# Fitting a helical minibinder to a Macrococcus virulence factor

This site on a Macrococcus virulence factor is a long, largely hydrophobic helical surface with charged and polar groups along its margins. A binder has to cover the greasy stretches without crowding them or leaving buried polar groups unpaired.

Target: MHEVCYAGSSNGGYPGIKAKEDRIQQALNDAKKAEQAFNEAYRMTKELVSFIEGSEWHGEYKESVYNMINIMASFQGDLNGAISEHVEAIDALYQSLSEYDALSITQAVRGVNV

Starting binder, with 92 residues and two helices facing the target: MAKKKKKKKKKKKEKKKIAEKKKLKKLLLKWLDKMEEGMTIIIRVLDEIIDASDDDDDDEVTKSAKKNKKKIKDKKDAQDDLKALVDEILKV

Predicted structure:
């Protein structure tokens, strides 16, 4: 079991806050994985354009492929917007929970140091 | 000899076009698979946010997560239309 990524963090004294923090941190990590998948898709879009520009394709066939890529780029733009919005929301929530947890530690006298 | 050389050149050109279509189709389908992977992950993230807010199920974060979950599901359903379009345009 690999834990204690924040060495020196003594965790808050409130189990409910710690449980919510863990869930939000996991959601943030998953959102970053989603961003990585979308970034890979973006690189593939560049590869698609380069492939078509190097091809001998003409006319309606080339136009149909470009239209399909434009539809995919629009999808990618919409998804990037949606994921960025949620990453910001999750990060803000995590920062609020972390500040609350730090305040609770400061006010509380702890009997055990970690 | 000219007929044989012209026929061989035409056949080679046709094979190159087929290979280019297959490469593009694989790249586009792989692109769509990566987008679907990302949408599946973000839907799971939204479900985690909704589940974590059970006690505060009427807050703005929970409402936003539910709204965006529906939005992303609609985009995921549109993926099937895009896959069909790729198959149709790049049919070999």
């Amino acid at each position: 079991m690999h834990e204690v990524c924040y060495a020196g963090s003594s965790n808050g004294g409130y189990p409910g806050i710690k449980a919510k923090e863990d869930r939000i941190q996991q959601a943030l990590n998953d959102a970053k994985k989603a961003e990585q998948a979308f970034n890979e898709a973006y690189r593939m879009t560049k590869e698609l354009v380069s492939f078509i520009e190097g091809s001998e394709w003409h006319g309606e066939y080339k136009e149909s492929v470009y239209n399909m890529i434009n539809i995919m780029a629009s999808f990618q733009g919409d998804l990037n917007g949606a994921i960025s919005e949620h990453v910001e929301a999750i990060d803000a929530l995590y920062q609020s929970l972390s500040e609350y947890d730090a305040l609770s530690i400061t006010q509380a006298v702890r009997g055990v140091n970690v | 000899m000219a007929k044989k050389k012209k026929k061989k050149k035409k056949k080679k050109k046709e094979k190159k076009k087929i290979a280019e279509k297959k490469k593009l189709k694989k790249l586009l389908l792989k692109w769509l698979d990566k987008m679907e992977e990302g949408m599946t992950i973000i839907i799971r993230v939204l479900d985690e946010i909704i589940d974590a807010s059970d006690d505060d199920d009427d807050d703005e974060v929970t409402k936003s997560a539910k709204k965006n979950k529906k939005k992303i599901k609609d985009k995921k359903d549109a993926q099937d239309d895009l896959k069909a379009l790729v198959d149709e345009i790049l049919k070999v």

All structures and outcomes here come from a prediction model, so real binding may differ. Each candidate is built on and compared with the best design so far, called the parent.

## Leucine 90 to proline

With leucine 90 changed to proline, predicted affinity stays about level. Near the end of binder helix 2, leucine rests against target Tyr61, whereas proline finds no steady partner. Proline disrupts helices, but there is probably little to disrupt this close to the terminus. The parent stays.

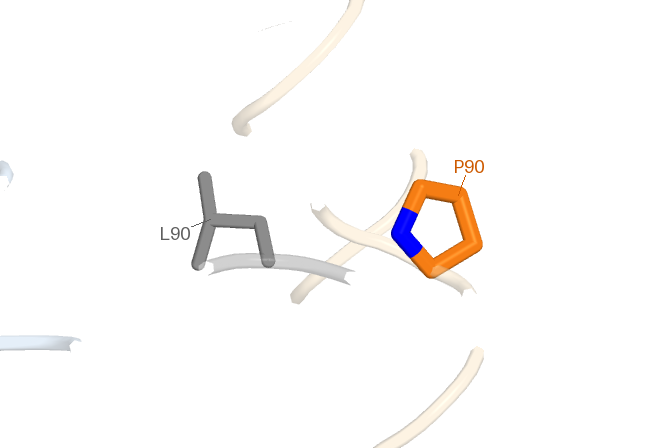
Leucine 90 to proline, with the old side chain (gray) overlaid on the new (orange) and no target residue (blue in close-ups) near enough to draw. Here and below, any dashes link polar atoms that lie close in one sampled model; the description keeps to bonds found in a majority of the models.

## Lysine 21 to tryptophan and alanine 78 to tryptophan

Carrying tryptophan at both 21 and 78, the binder is predicted to interact more weakly than the parent. Lys21 in helix 1 lies against target Tyr61, and Ala78 in helix 2 grazes target Phe75. The candidate has no reliable modelled pose, so crowding by either ring is only a guess. Both edits are dropped.

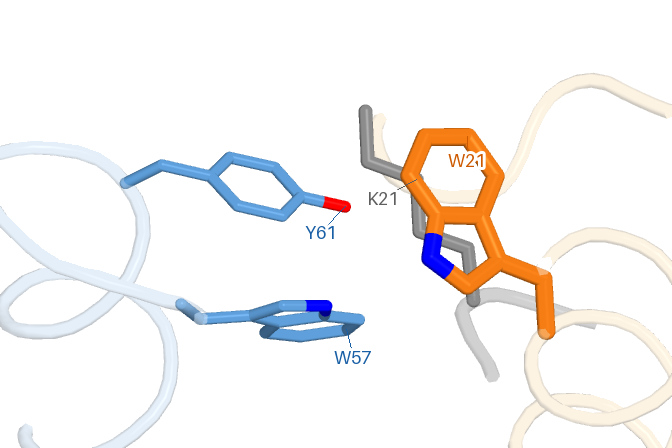
Lysine 21 to tryptophan, beside target Trp57 and Tyr61.

## Tryptophan 31 to valine

Changing tryptophan 31 to valine makes for an essentially unchanged binder in the prediction. In helix 1, tryptophan contacts target Ala41, Met44 and Met72 and hydrogen bonds to Thr45 and the Ala41 backbone. Valine keeps only the methionines, which suggests the large ring is dispensable. The parent is retained.

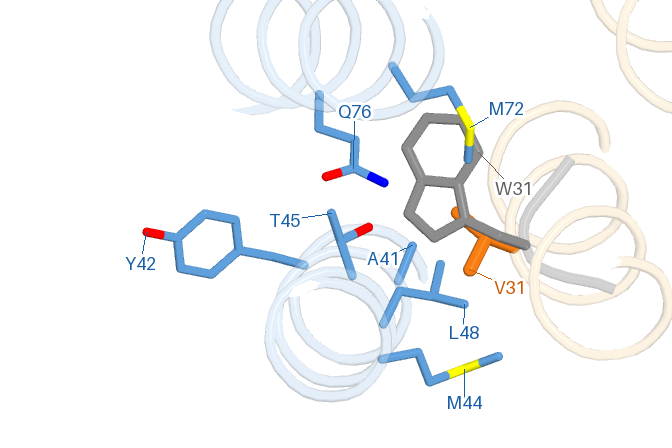
Tryptophan 31 to valine, near target Ala41, Met44, Thr45 and Met72.

## Tryptophan 31 to aspartate and alanine 65 to glutamine

With aspartate replacing tryptophan 31 and glutamine replacing alanine 65, predicted affinity goes up. Asp31 keeps the contacts with target Ala41, Met44 and Met72, and hydrogen bonds to Gln76 and to Thr45's side chain and backbone. Those partners may offset the cost of burying a carboxylate.

In helix 2, position 65 merely goes from brushing target His86 to brushing Ala89. Neither edit can be credited alone, and the pair becomes the parent.

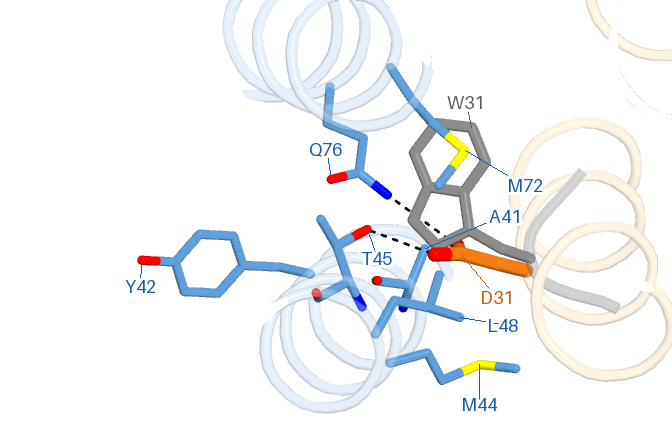
Tryptophan 31 to aspartate, among target Ala41, Met44, Thr45, Met72 and Gln76.

## Isoleucine 49 to valine and alanine 52 to glutamine

With isoleucine 49 changed to valine and alanine 52 to glutamine, the modelled interaction roughly matches the parent's. Valine largely withdraws from the target patch of Ile24, Ala27 and Ile90, while glutamine reaches target Arg23 more fully than alanine does. These helix 1 edits may cancel, or both may matter little. Neither is kept.

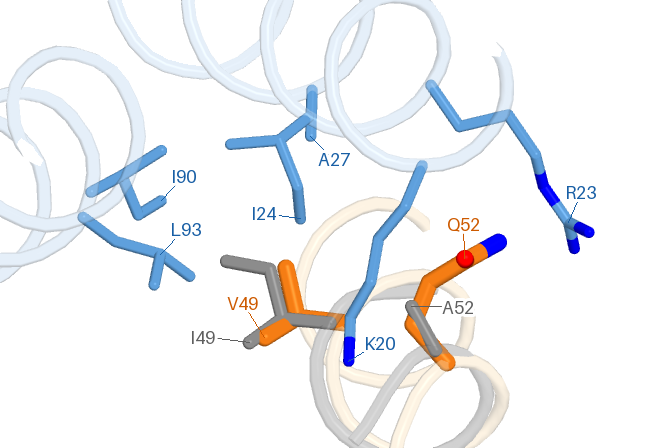
Isoleucine 49 to valine and alanine 52 to glutamine, near target Arg23, Ile24, Ala27 and Ile90.

## Leucine 82 to phenylalanine

Changing leucine 82 to phenylalanine makes for a better predicted binder. In the parent, this helix 2 leucine only skims target Ile71, but the ring settles against Met68, Ile71 and Met72. Flexible methionines fit well around aromatic rings, so fuller packing plausibly explains the gain, even though binder Leu85 loses target Met68. The edit is carried forward.

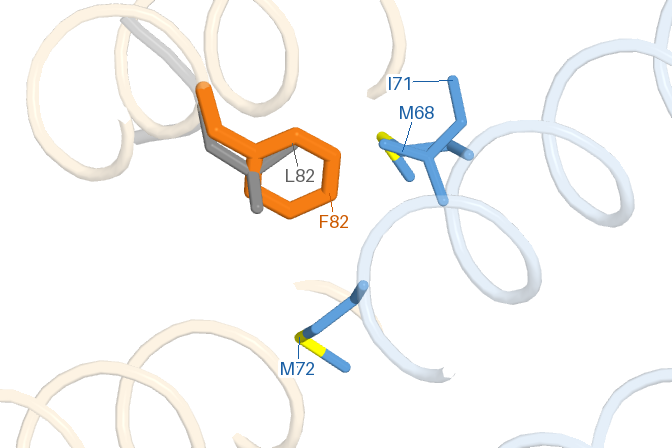
Leucine 82 to phenylalanine, with target Met68, Ile71 and Met72.

## Aspartate 31 to methionine

Predicted affinity is about flat when aspartate 31 becomes methionine. The new side chain still meets target Ala41, Met44 and Met72 but gives up the hydrogen bonds to Thr45 and Gln76. Those bonds therefore look optional, perhaps because methionine has no charge to bury. Asp31 stays.

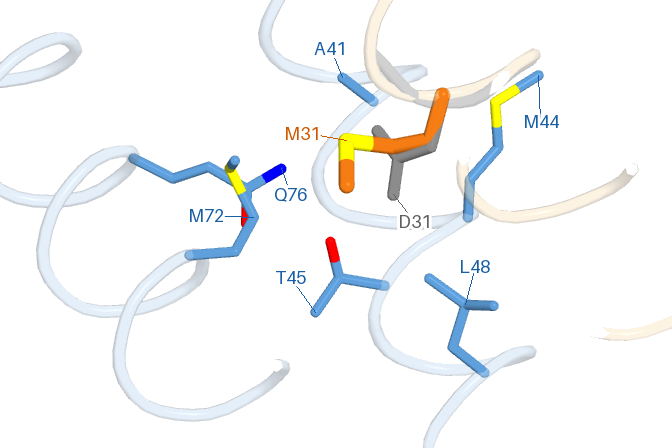
Aspartate 31 to methionine, among target Ala41, Met44, Thr45, Met72 and Gln76.

## Methionine 39 to phenylalanine

Carrying phenylalanine in place of methionine 39, the binder forms a stronger predicted interaction than the parent. Both side chains reach from helix 1 to target Phe38 and Leu79, so the partners alone do not explain it. A rigid ring may fit this hydrophobic patch better, though binder Lys16, Lys17 and Glu20 also gain contacts with the distant target loop at Glu56 and Trp57. This becomes the parent.

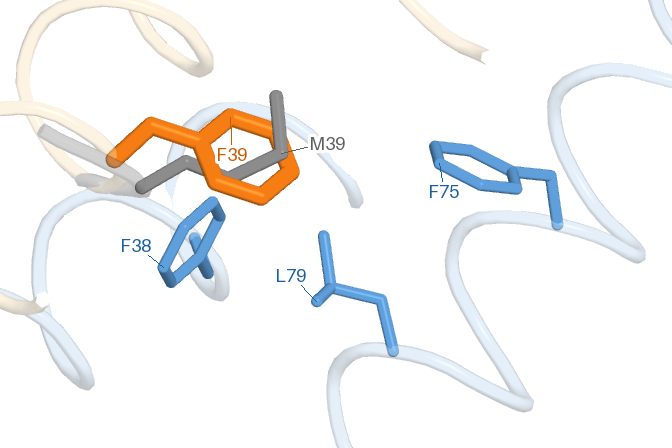
Methionine 39 to phenylalanine, beside target Phe38, Phe75 and Leu79.

## Aspartate 51 to glutamate

Changing aspartate 51 to glutamate leaves the predicted binder much the same. The helix 1 aspartate forms a salt bridge with target Arg23, while the longer glutamate hardly reaches a contact with it. Water competes for exposed ion pairs, which may be why losing this one costs so little. Asp51 is retained.

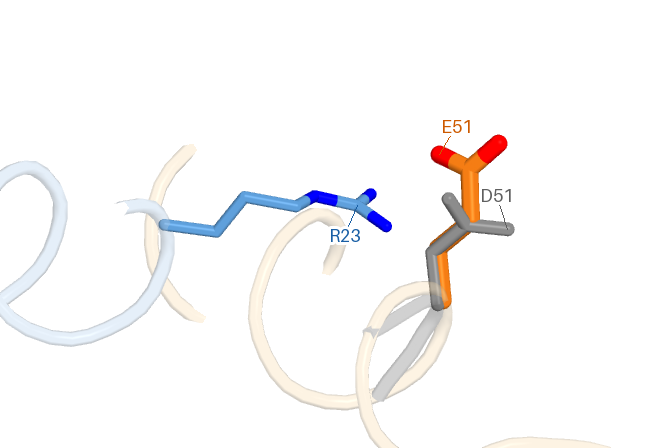
Aspartate 51 to glutamate, next to target Arg23.

## Leucine 28 to glycine

With leucine 28 changed to glycine, predicted affinity falls sharply. Leucine sits among target Leu48, Met68, Ile69 and Met72, and glycine keeps only a trace of contact with Leu48. Contacts with the target's Glu56 and Trp57 loop also disappear. The edit probably both opens a hydrophobic cavity and loosens helix 1, so it is discarded.

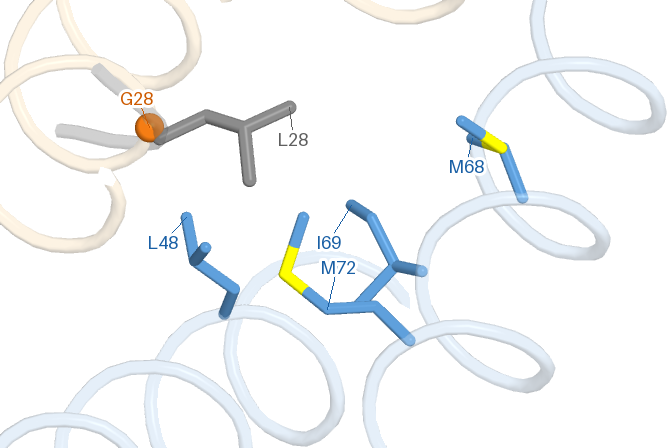
Leucine 28 to glycine, facing target Leu48, Met68, Ile69 and Met72.

## Alanine 52 to valine and isoleucine 72 to aspartate

With alanine 52 changed to valine and isoleucine 72 to aspartate, the modelled interaction is far weaker than the parent's. Valine adds target Lys20 and Ile24 to alanine's contact with Arg23. In helix 2, Ile72 lightly touches target Leu79 and Ile83, while aspartate has no stable partner. A charge in this greasy spot could disturb the interface or the binder's own fold, but valine is not tested separately. Both are dropped.

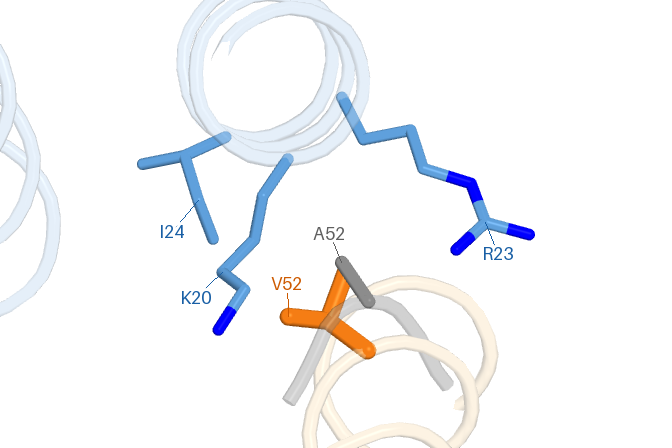
Alanine 52 to valine, near target Lys20, Arg23 and Ile24.

## Lysine 17 to glutamate and asparagine 68 to glutamate

Glutamate at both lysine 17 and asparagine 68 makes for about the same predicted binder. Position 17 in helix 1 keeps target Trp57 but loses Glu56, as might be expected of like charges. Position 68 in helix 2 loses its hydrogen bond to target His86 and most of that contact. Neither interaction appears essential, and the parent stands.

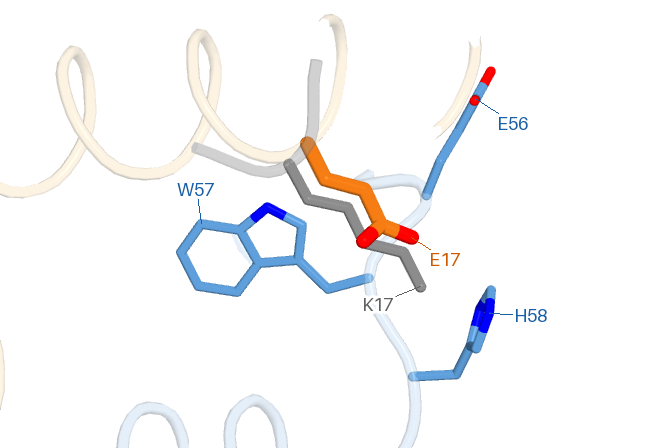
Lysine 17 to glutamate, beside target Glu56, Trp57 and His58.

## Leucine 24 to phenylalanine and asparagine 68 to phenylalanine

With phenylalanine replacing both leucine 24 and asparagine 68, predicted affinity rises. In helix 1, Phe24 keeps leucine's target partners Phe51, Ile52, Trp57 and Val65 and adds Leu48 and Ile69. Binder Phe68 trades the hydrogen bond to target His86 for packing against His86 and Ala82. Both rings plausibly bury more surface, though their shares cannot be separated. The pair becomes the parent.

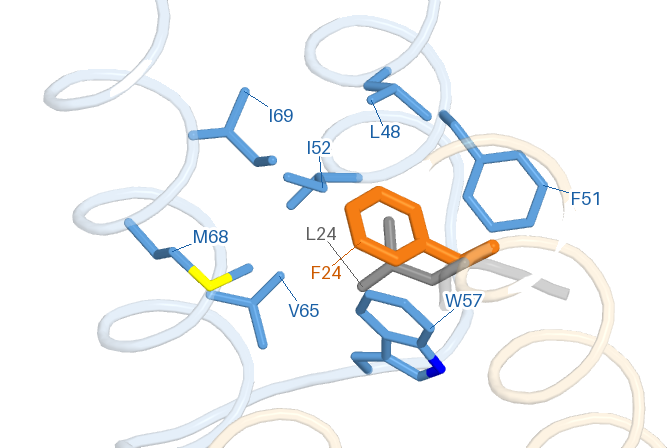
Leucine 24 to phenylalanine, among target Leu48, Phe51, Ile52, Trp57, Val65 and Ile69.

## Lysine 17 to glutamine

Carrying glutamine instead of lysine 17, the binder is predicted to match the parent closely. Lysine contacts target Glu56 and hydrogen bonds to His58, while glutamine bonds to the Glu56 backbone and leans on Trp57. The loop seems to accommodate several polar arrangements. Lys17 stays.

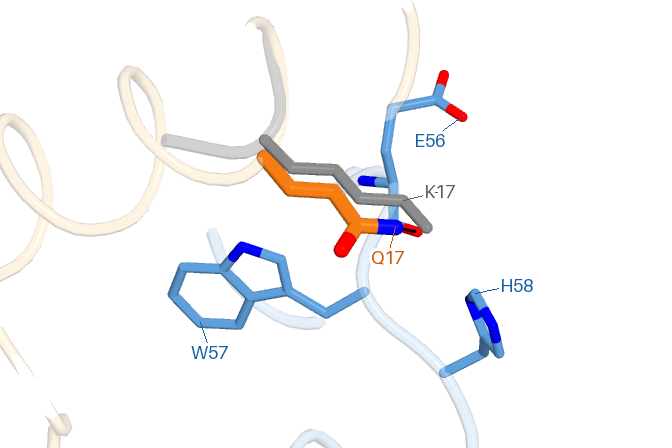
Lysine 17 to glutamine, beside target Glu56, Trp57 and His58.

## Phenylalanine 24 to glutamate

Changing phenylalanine 24 to glutamate makes for a much worse predicted binder. Glutamate still touches target Leu48, Phe51, Ile52 and Trp57 but loses Val65 and Ile69. Unlike binder Asp31, this carboxylate finds no hydrogen bond partner on the target, so burying it is probably costly. Phe24 is kept.

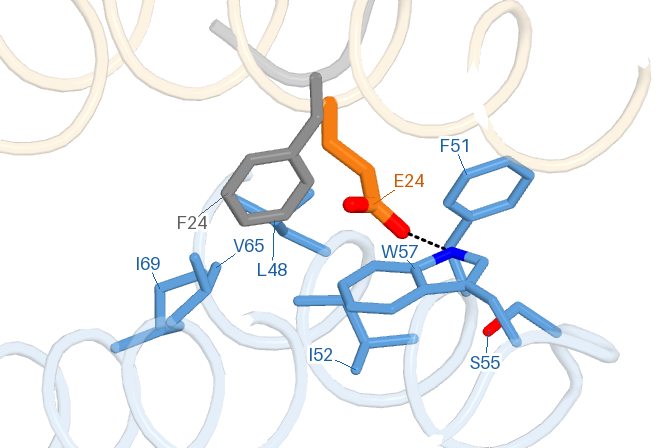
Phenylalanine 24 to glutamate, among target Leu48, Phe51, Ile52, Trp57, Val65 and Ile69.

## Glutamate 20 to glutamine and alanine 78 to threonine

With glutamate 20 changed to glutamine and alanine 78 to threonine, predicted affinity hardly moves. In helix 1, Gln20 preserves the contacts with target Phe51, Ser55, Glu56 and Trp57, including the hydrogen bond to the Glu56 backbone, so the charge seems unnecessary. Thr78 sits more firmly against target Phe75 than alanine does, without a net gain. Neither is kept.

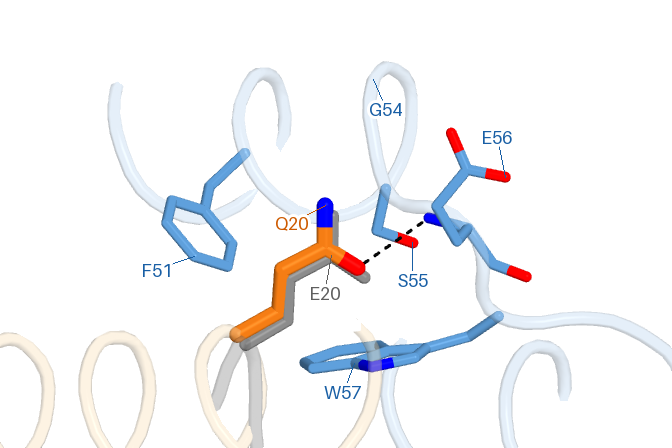
Glutamate 20 to glutamine, near target Phe51, Ser55, Glu56 and Trp57.

## What this target wants from a binder

The best design carries Phe24, Asp31, Phe39, Gln65, Phe68 and Phe82. It is predicted to bind far better than the start, with a confidently modelled interface.

Final binder: MAKKKKKKKKKKKEKKKIAEKKKFKKLLLKDLDKMEEGFTIIIRVLDEIIDASDDDDDDEVTKSQKKFKKKIKDKKDAQDDFKALVDEILKV

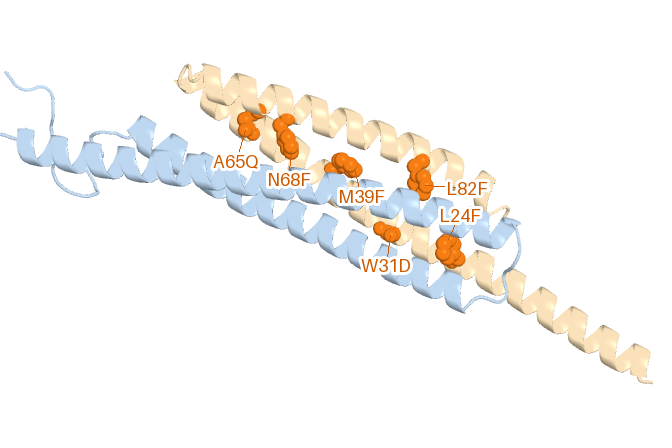
The final complex, with the target pale blue, the binder pale orange and the changed side chains as orange spheres.

The predictions favor a hydrophobic core built on binder positions 24 and 28: a large nonpolar side chain at 24, against target Phe51 and Trp57, and leucine at 28, against target Leu48 and Met72. Phenylalanine is favored at 39, facing target Phe38 and Leu79, and at 82, facing target Met68 and Met72. Each helps as a single edit, whereas Phe24 with Phe68, and Asp31 with Gln65, are supported only as pairs.

Binder position 31 accepts either nonpolar side chains or a hydrogen-bonded aspartate. Positions 17, 20 and 51 tolerate the polar swaps tried, with no predicted gain.

The predictions argue most clearly against stripping the side chain from 28 or burying a charge at 24. On the weaker evidence of paired edits, they also disfavor Val52 with Asp72, and tryptophans at both 21 and 78.